A histidine beside a glycine-rich loop marks this site on subunit IIA of a Clostridium PTS sugar transporter, and a largely hydrophobic helix lies nearby. The binder is an antibody Fv. All structures and outcomes here are computed, so each verdict is a prediction and none comes from an assay.

Target: MNNNIGFLLLGHGSFASGVKSALDILKIENENLELVDFHYSNSINELDKKIDNALLRVSEYNYVIILCDLFGGTPFNRIMMSIIDNQERYNVLCGINLPIVIEALIKYKDFSTASELVNHLKGIFNNTLVDGIQ

Starting design: VH: QVQLKESGPGLVAPSQSLSITCTVSGFSITFYNFHWVRQPPGKGLEWLGIINLDGVKFYDSALMSRLSISKDNSKSQVFLKMNSLQSTDTAMYYCASGNFRSEGGLQYWGQGTLVTVSA VL: DVLMTQTPLSLPVSLGDQASISCRSSQILVEYSWYNVLEWYLQKPGQSPKLLIYKISNRFSGVPDRFSGSGSGTDFTLKISGVEAEDLGVYYCFQSYSDVSTFGGGTQLEIK

Here is the predicted structure of the unmutated complex.
Amino acid sequence: MNNNIGFLLLGHGSFASGVKSALDILKIENENLELVDFHYSNSINELDKKIDNALLRVSEYNYVIILCDLFGGTPFNRIMMSIIDNQERYNVLCGINLPIVIEALIKYKDFSTASELVNHLKGIFNNTLVDGIQ
Amino acid sequence: QVQLKESGPGLVAPSQSLSITCTVSGFSITFYNFHWVRQPPGKGLEWLGIINLDGVKFYDSALMSRLSISKDNSKSQVFLKMNSLQSTDTAMYYCASGNFRSEGGLQYWGQGTLVTVSA
Amino acid sequence: DVLMTQTPLSLPVSLGDQASISCRSSQILVEYSWYNVLEWYLQKPGQSPKLLIYKISNRFSGVPDRFSGSGSGTDFTLKISGVEAEDLGVYYCFQSYSDVSTFGGGTQLEIK
């Protein structure tokens, strides 16, 4: 019954909430998207609590795709430690941008597994950075 | 072609502060973690701390009150500061880093700089 | 902090012998394929340390086949099959499992 894909977006500062604000103005449905912002004022313990709470909020999804702003950044490092005992349920993509988050939220129902969606997102990534002059 | 080079004061009086600079060439330090490691003469390696690519730091628990690690991405430099030096802080000081994309370990080490704490 | 205890402290060998160095951690290091929890380093006289093994058992590029790492939980081993003169030096294990990393005390490999 609960075979939905959930999403967890993590980033520095207001990266996660900033992406959500863009999704909202673009009218992209994102009820299955949870957010973690790592602000300058947050301790590591506070970040870990935010991560744990976000993981609880996605606990009912069959699969969870984790989206991070920066590979090897602190949000990435902490989430990877938190999922270390339950890796089969999770996929993690780093260095994502707004087009990738939009595609994930629009297209996830078209894929049988989270791994297939992740492969699709990786396949289109180079098309999301476009030289606007020509 | 990656090169790390430590530059420090050589000789320092007890109770003073130590400042060491690790200068990096051959890659951008923006996306790499850097470790500080020391080795007292005739003794083993001691890990001092790390600065993550995003500036978050962890230190050896016994030394954390005296240590500060920082970096300047634009200058490709990583800094170690240690306060309240004692003779037991005499050691070879190393900076070390790994290629984040190749997944493992401290692949790059500086040659080290000797710091002697002497009255 | 996680304590890493290495044995033996000194390991005299003849060239061509097998050498075995043990490292024990004060807490369980949980192994996953993507997470680097334990590494081995060699420091030759007058040189900086060099990476040999990462993720418990993966040889770093250029490290000869005679080096192998193994272990799980709290017990980890570095083996050298057929020790050569260039293998002399001090071997260290290193845990990167916790936020605060630690080296073992070192094992000096020397020729009888």

Numbering runs sequentially along each chain, not by an antibody scheme. Binder residues carry VH or VL, and the others belong to the target.

At the start, VH D54 hydrogen-bonds to H12 and T74, while VH L53 and VH F100 lie against the loop from L70 to G72. VL Y32, VL W34 and VL Y35 cover the helix around M81 and I84, and VL D99 forms a salt bridge with R78. This is the first template, the best design so far, on which replacements are made and against which they are judged.

For predicted binding, replacing Y with R at VL position 35 and S with T at VL position 96 is inconsequential. The arginine only grazes M81, where the tyrosine packed, and neither residue at VL 96 makes steady contact. That ring seems dispensable, and the template stays.

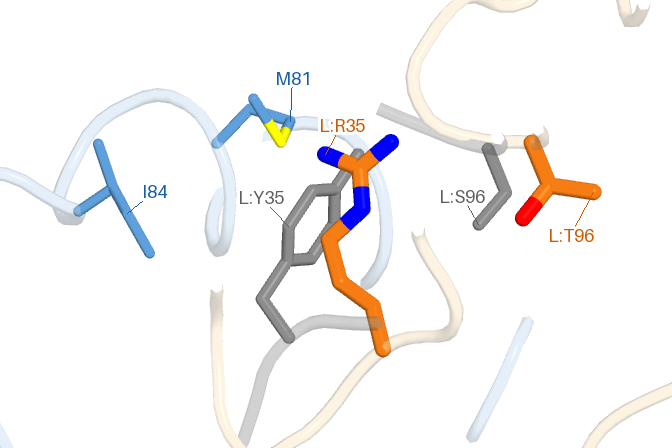
Y to R at VL 35 and S to T at VL 96 near M81 and I84, with old side chains gray, new ones orange and target residues blue. Only one of the repeated predictions is pictured each time, with dashes for its possible hydrogen bonds; the text goes by what most predictions agree on, which may be fewer bonds.

The design with Y to R at VL position 32 and D to K at VL position 99 is predicted to be affinity-reducing. VL R32 keeps contact with I84 but loses Q87. VL K99 puts a positive charge beside R78 in place of a salt bridge, and repulsion is the likely cost. Neither replacement is kept.

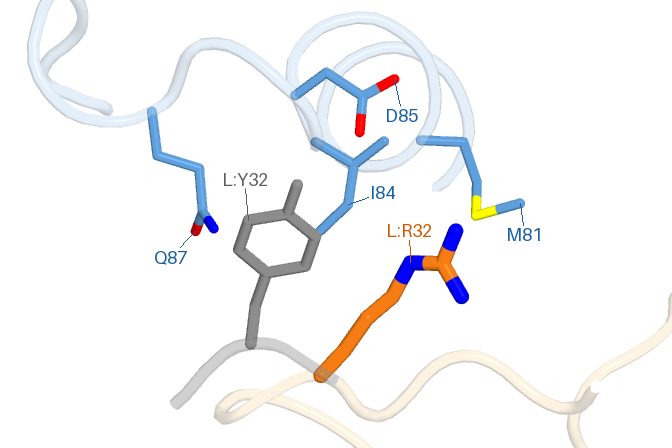
Y to R at VL 32, with M81, I84, D85 and Q87.

Two changes are made next: F to Y at VH position 100 and, again, Y to R at VL position 32. The computed outcome is essentially no change, so the template stands. VH Y100 holds F71 but lets go of G72, and VL R32 again packs on I84. Since the arginine is tolerated here, the charge reversal at VL 99 probably explains the preceding decline.

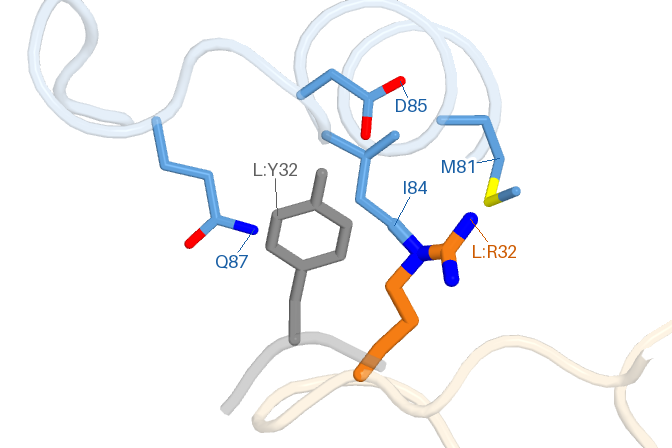
Y to R at VL 32, beside M81, I84, D85 and Q87.

Changing Y to K at VL position 32 and W to F at VL position 34 has little consequence for predicted binding. The lysine merely brushes I84 and Q87, and the smaller ring retains I84 but not M80. The helix apparently tolerates lighter coverage. The template is unchanged.

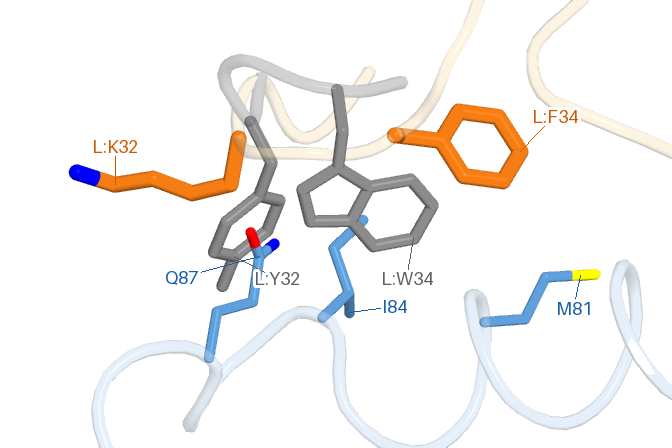
W to F at VL 34 and Y to K at VL 32 near M81, I84 and Q87, with the old binder laid onto the new pose.

With V to I at VH position 56 and Y to L at VL position 32, the design is predicted to be affinity-neutral. The valine touched F38, I44 and T74, whereas the isoleucine misses I44. VL L32 keeps I84 and trades Q87 for M81. Both positions remain hydrophobic, which may explain the small effect, and neither replacement is adopted.

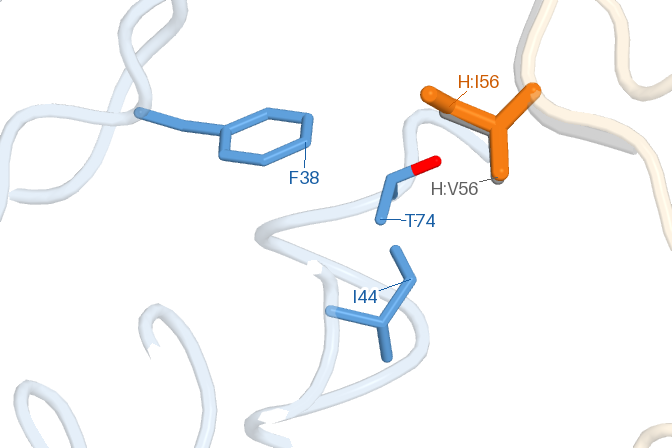
V to I at VH 56, with F38, I44 and T74.

The next design carries L to F at VH position 53 and Y to P at VL position 32. The predicted outcome is an improvement. VH F53 keeps L70 and G72 and adds G73, plausibly because glycines leave bare backbone on which a flat ring can lie. VL P32 retains I84 without Q87 and may stiffen its own loop. Elsewhere, VL Y97 gains contact with M81 and VH F31 loses L70. The credit cannot be divided, and both replacements enter the template.

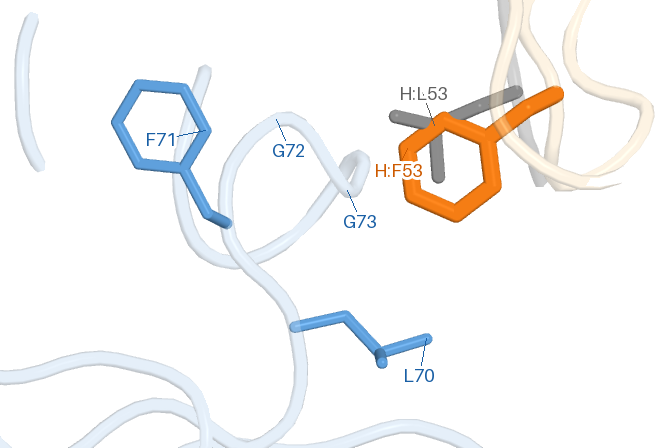
L to F at VH 53, with L70, F71, G72 and G73.

For modelled binding, V to N at VH position 56 with Y to V at VL position 35 is severely harmful. No reliable pose emerges, so new contacts cannot be read. The tyrosine gave way to arginine earlier without harm, which casts suspicion on placing a polar amide against hydrophobic F38 and I44. The pair is discarded.

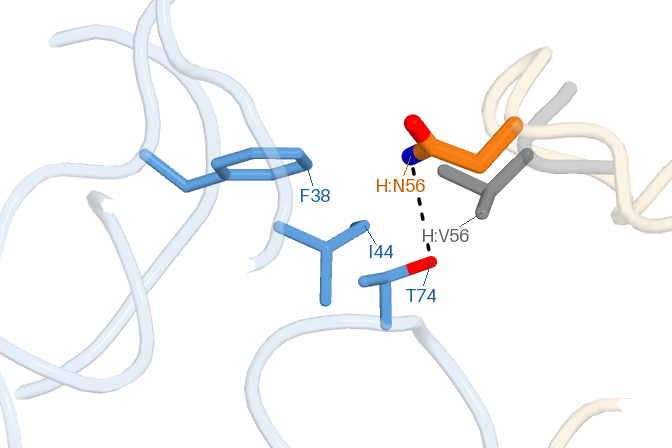
V to N at VH 56, with F38, I44 and T74.

The combination of F to R at VH position 100 and V to K at VL position 30 is predicted to be affinity-enhancing. VH R100 makes no steady contact, giving up the packing on F71 and G72. VL K30 packs on I84, as the valine did, and also forms a salt bridge with D85. Lysine suits such a border, with a hydrocarbon stem for the isoleucine and a charged tip for the aspartate. This is the likelier source of the gain, though it is not tested alone. Both replacements join the template.

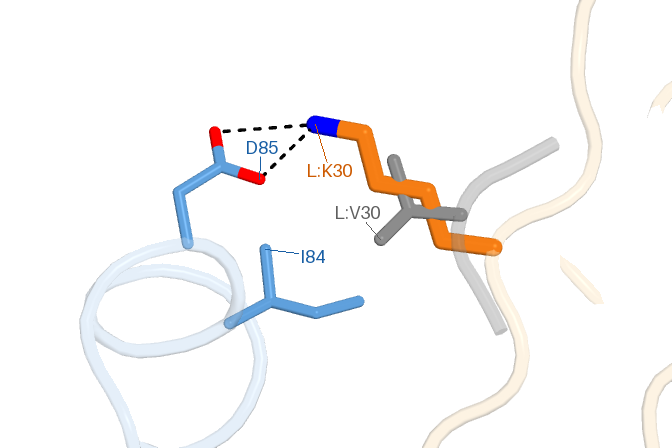
V to K at VL 30, with I84 and D85.

S is now changed to P at VL position 33 and to H at VL position 101. Predicted binding stays about level. Neither serine had a steady contact; the proline just reaches Q87, and the histidine finds no lasting partner. The template is retained.

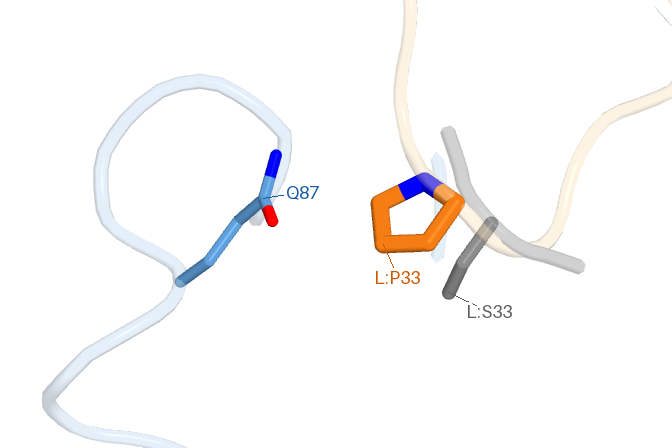
S to P at VL 33, with Q87.

Replacing N with F at VH position 52 and G with E at VH position 55 matters little in the prediction. In the template, VH N52 hydrogen-bonds to the G72 backbone. Phenylalanine cannot do so and only skims N77, while VH 55 stays out of steady contact. That bond appears expendable, but neither replacement is taken up.

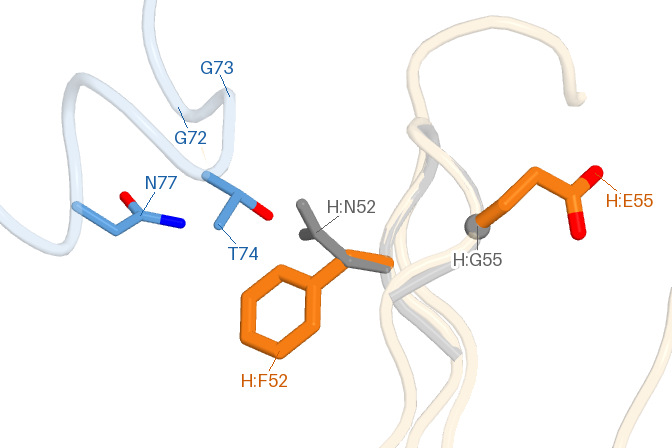
N to F at VH 52 and G to E at VH 55, with G72, G73, T74 and N77.

The design with L to M at VH position 106 and S to P at VL position 33 is computed to be affinity-neutral. Neither residue at VH 106 engages the target steadily, and the proline again only brushes Q87. These positions seem peripheral, and the template stays.

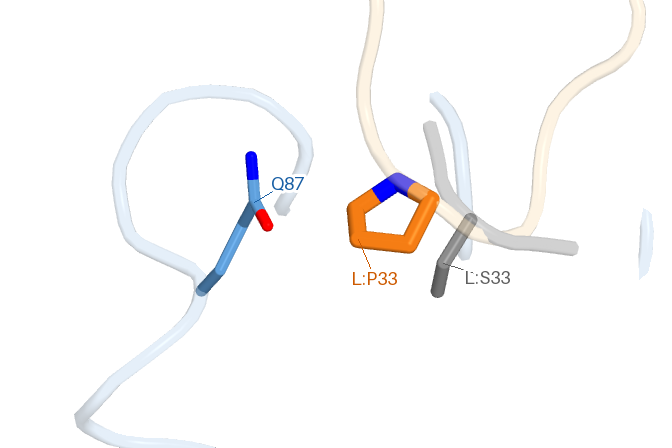
S to P at VL 33, beside Q87.

Another design changes V to Y at VH position 56 and Y to W at VL position 97. The predicted outcome is a decline. VH Y56 keeps F38 and I44 but loses T74, and VL W97 scarcely reaches M81, where the tyrosine packed. Both side chains grow yet contact less, suggesting a poorer fit at one or both places. Neither is kept.

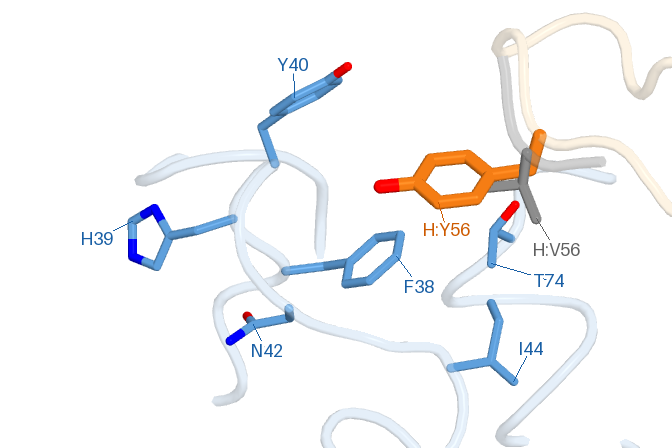
V to Y at VH 56, with F38, H39, Y40, N42, I44 and T74.

For predicted binding, R to F at VH position 101 with W to Y at VL position 34 makes little difference. The phenylalanine loses the arginine's packing on F71. VL W34 lies on M80 and Q87 in this template, and the tyrosine lies on M80 and F76, so one aromatic seems able to stand in for another. The template is unaltered.

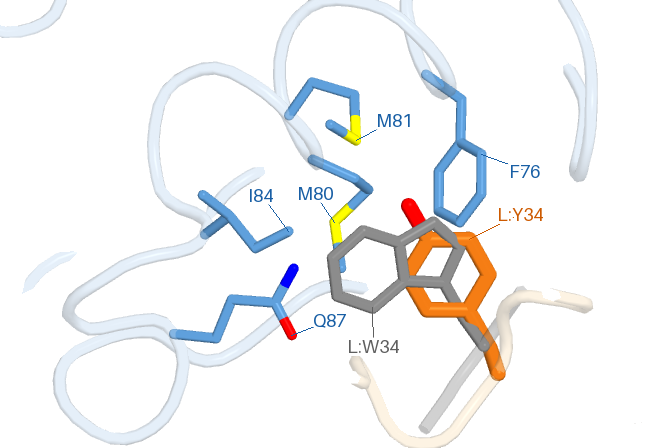
W to Y at VL 34, with F76, M80, M81, I84 and Q87.

With N to Y at VH position 52 and D to N at VH position 54, the design is predicted to be strongly affinity-reducing, and no dependable pose is found. In the template, VH D54 hydrogen-bonds to H12 and to both the side chain and backbone of T74. Asparagine has a similar shape but loses the charge and swaps an acceptor for a donor. Because a ring was tolerated at VH 52, losing the carboxylate is the likelier cause. The pair is dropped.

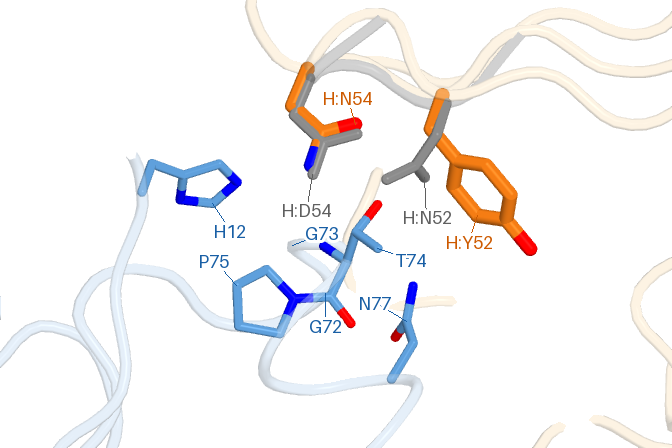
D to N at VH 54 and N to Y at VH 52, laid onto the earlier pose, with H12, G72 to P75 and N77.

The binder then receives F to Q at VH position 53 and D to Y at VH position 54. The predicted outcome is a steep decline, again without a credible pose. Glutamine removes the ring that covered L70, G72 and G73, and tyrosine is probably too bulky to reproduce the aspartate's hydrogen bonds. Either may contribute, and neither is kept.

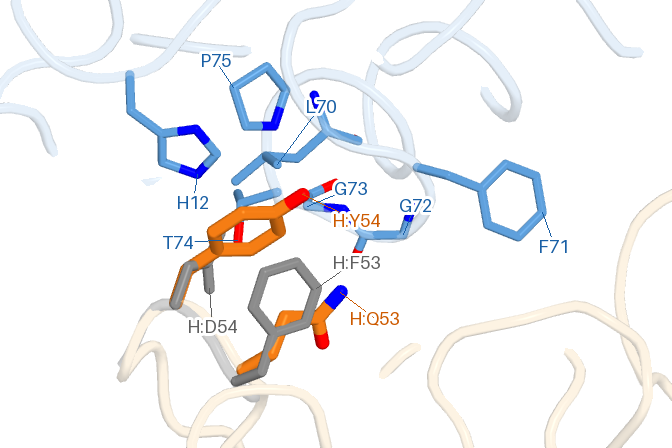
D to Y at VH 54 and F to Q at VH 53, laid onto the earlier pose, with H12 and L70 to P75.

The best design overall therefore has L to F at VH 53, F to R at VH 100, V to K at VL 30 and Y to P at VL 32. Its interface is confidently modelled, and its predicted binding is far better than at the start.

Final design: VH: QVQLKESGPGLVAPSQSLSITCTVSGFSITFYNFHWVRQPPGKGLEWLGIINFDGVKFYDSALMSRLSISKDNSKSQVFLKMNSLQSTDTAMYYCASGNRRSEGGLQYWGQGTLVTVSA VL: DVLMTQTPLSLPVSLGDQASISCRSSQILKEPSWYNVLEWYLQKPGQSPKLLIYKISNRFSGVPDRFSGSGSGTDFTLKISGVEAEDLGVYYCFQSYSDVSTFGGGTQLEIK

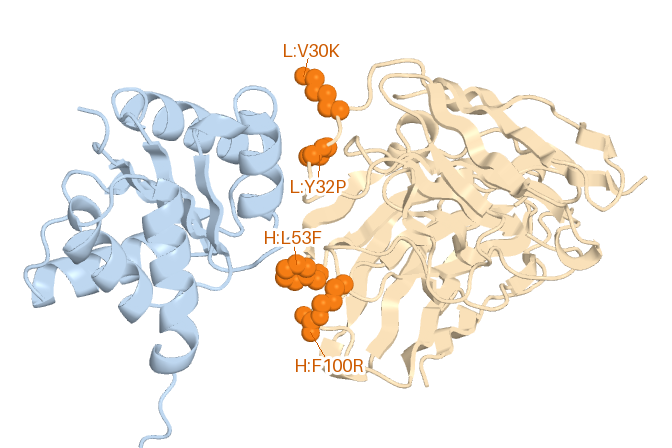
The final complex, with the target pale blue, the binder pale orange and side chains that differ from the start as orange spheres.

For this target, the predictions favor an aspartate at VH 54 for H12 and T74, flanked by a flat ring at VH 53 over the glycine loop and a compact hydrophobic side chain at VH 56 against F38 and I44. Along the helix, they favor complementary charges, with VL D99 facing R78 and VL K30 facing D85. Between these, VL P32 covers I84, an aromatic at VL 34 covers M80 and VL Y97 covers M81, although VL 32 and VL 34 accept some variety. Because every replacement is made in a pair, these individual roles remain inferences. The designs that fare worse argue against removing the carboxylate at VH 54, placing a positive charge beside R78, or putting a polar or bulky side chain at VH 56.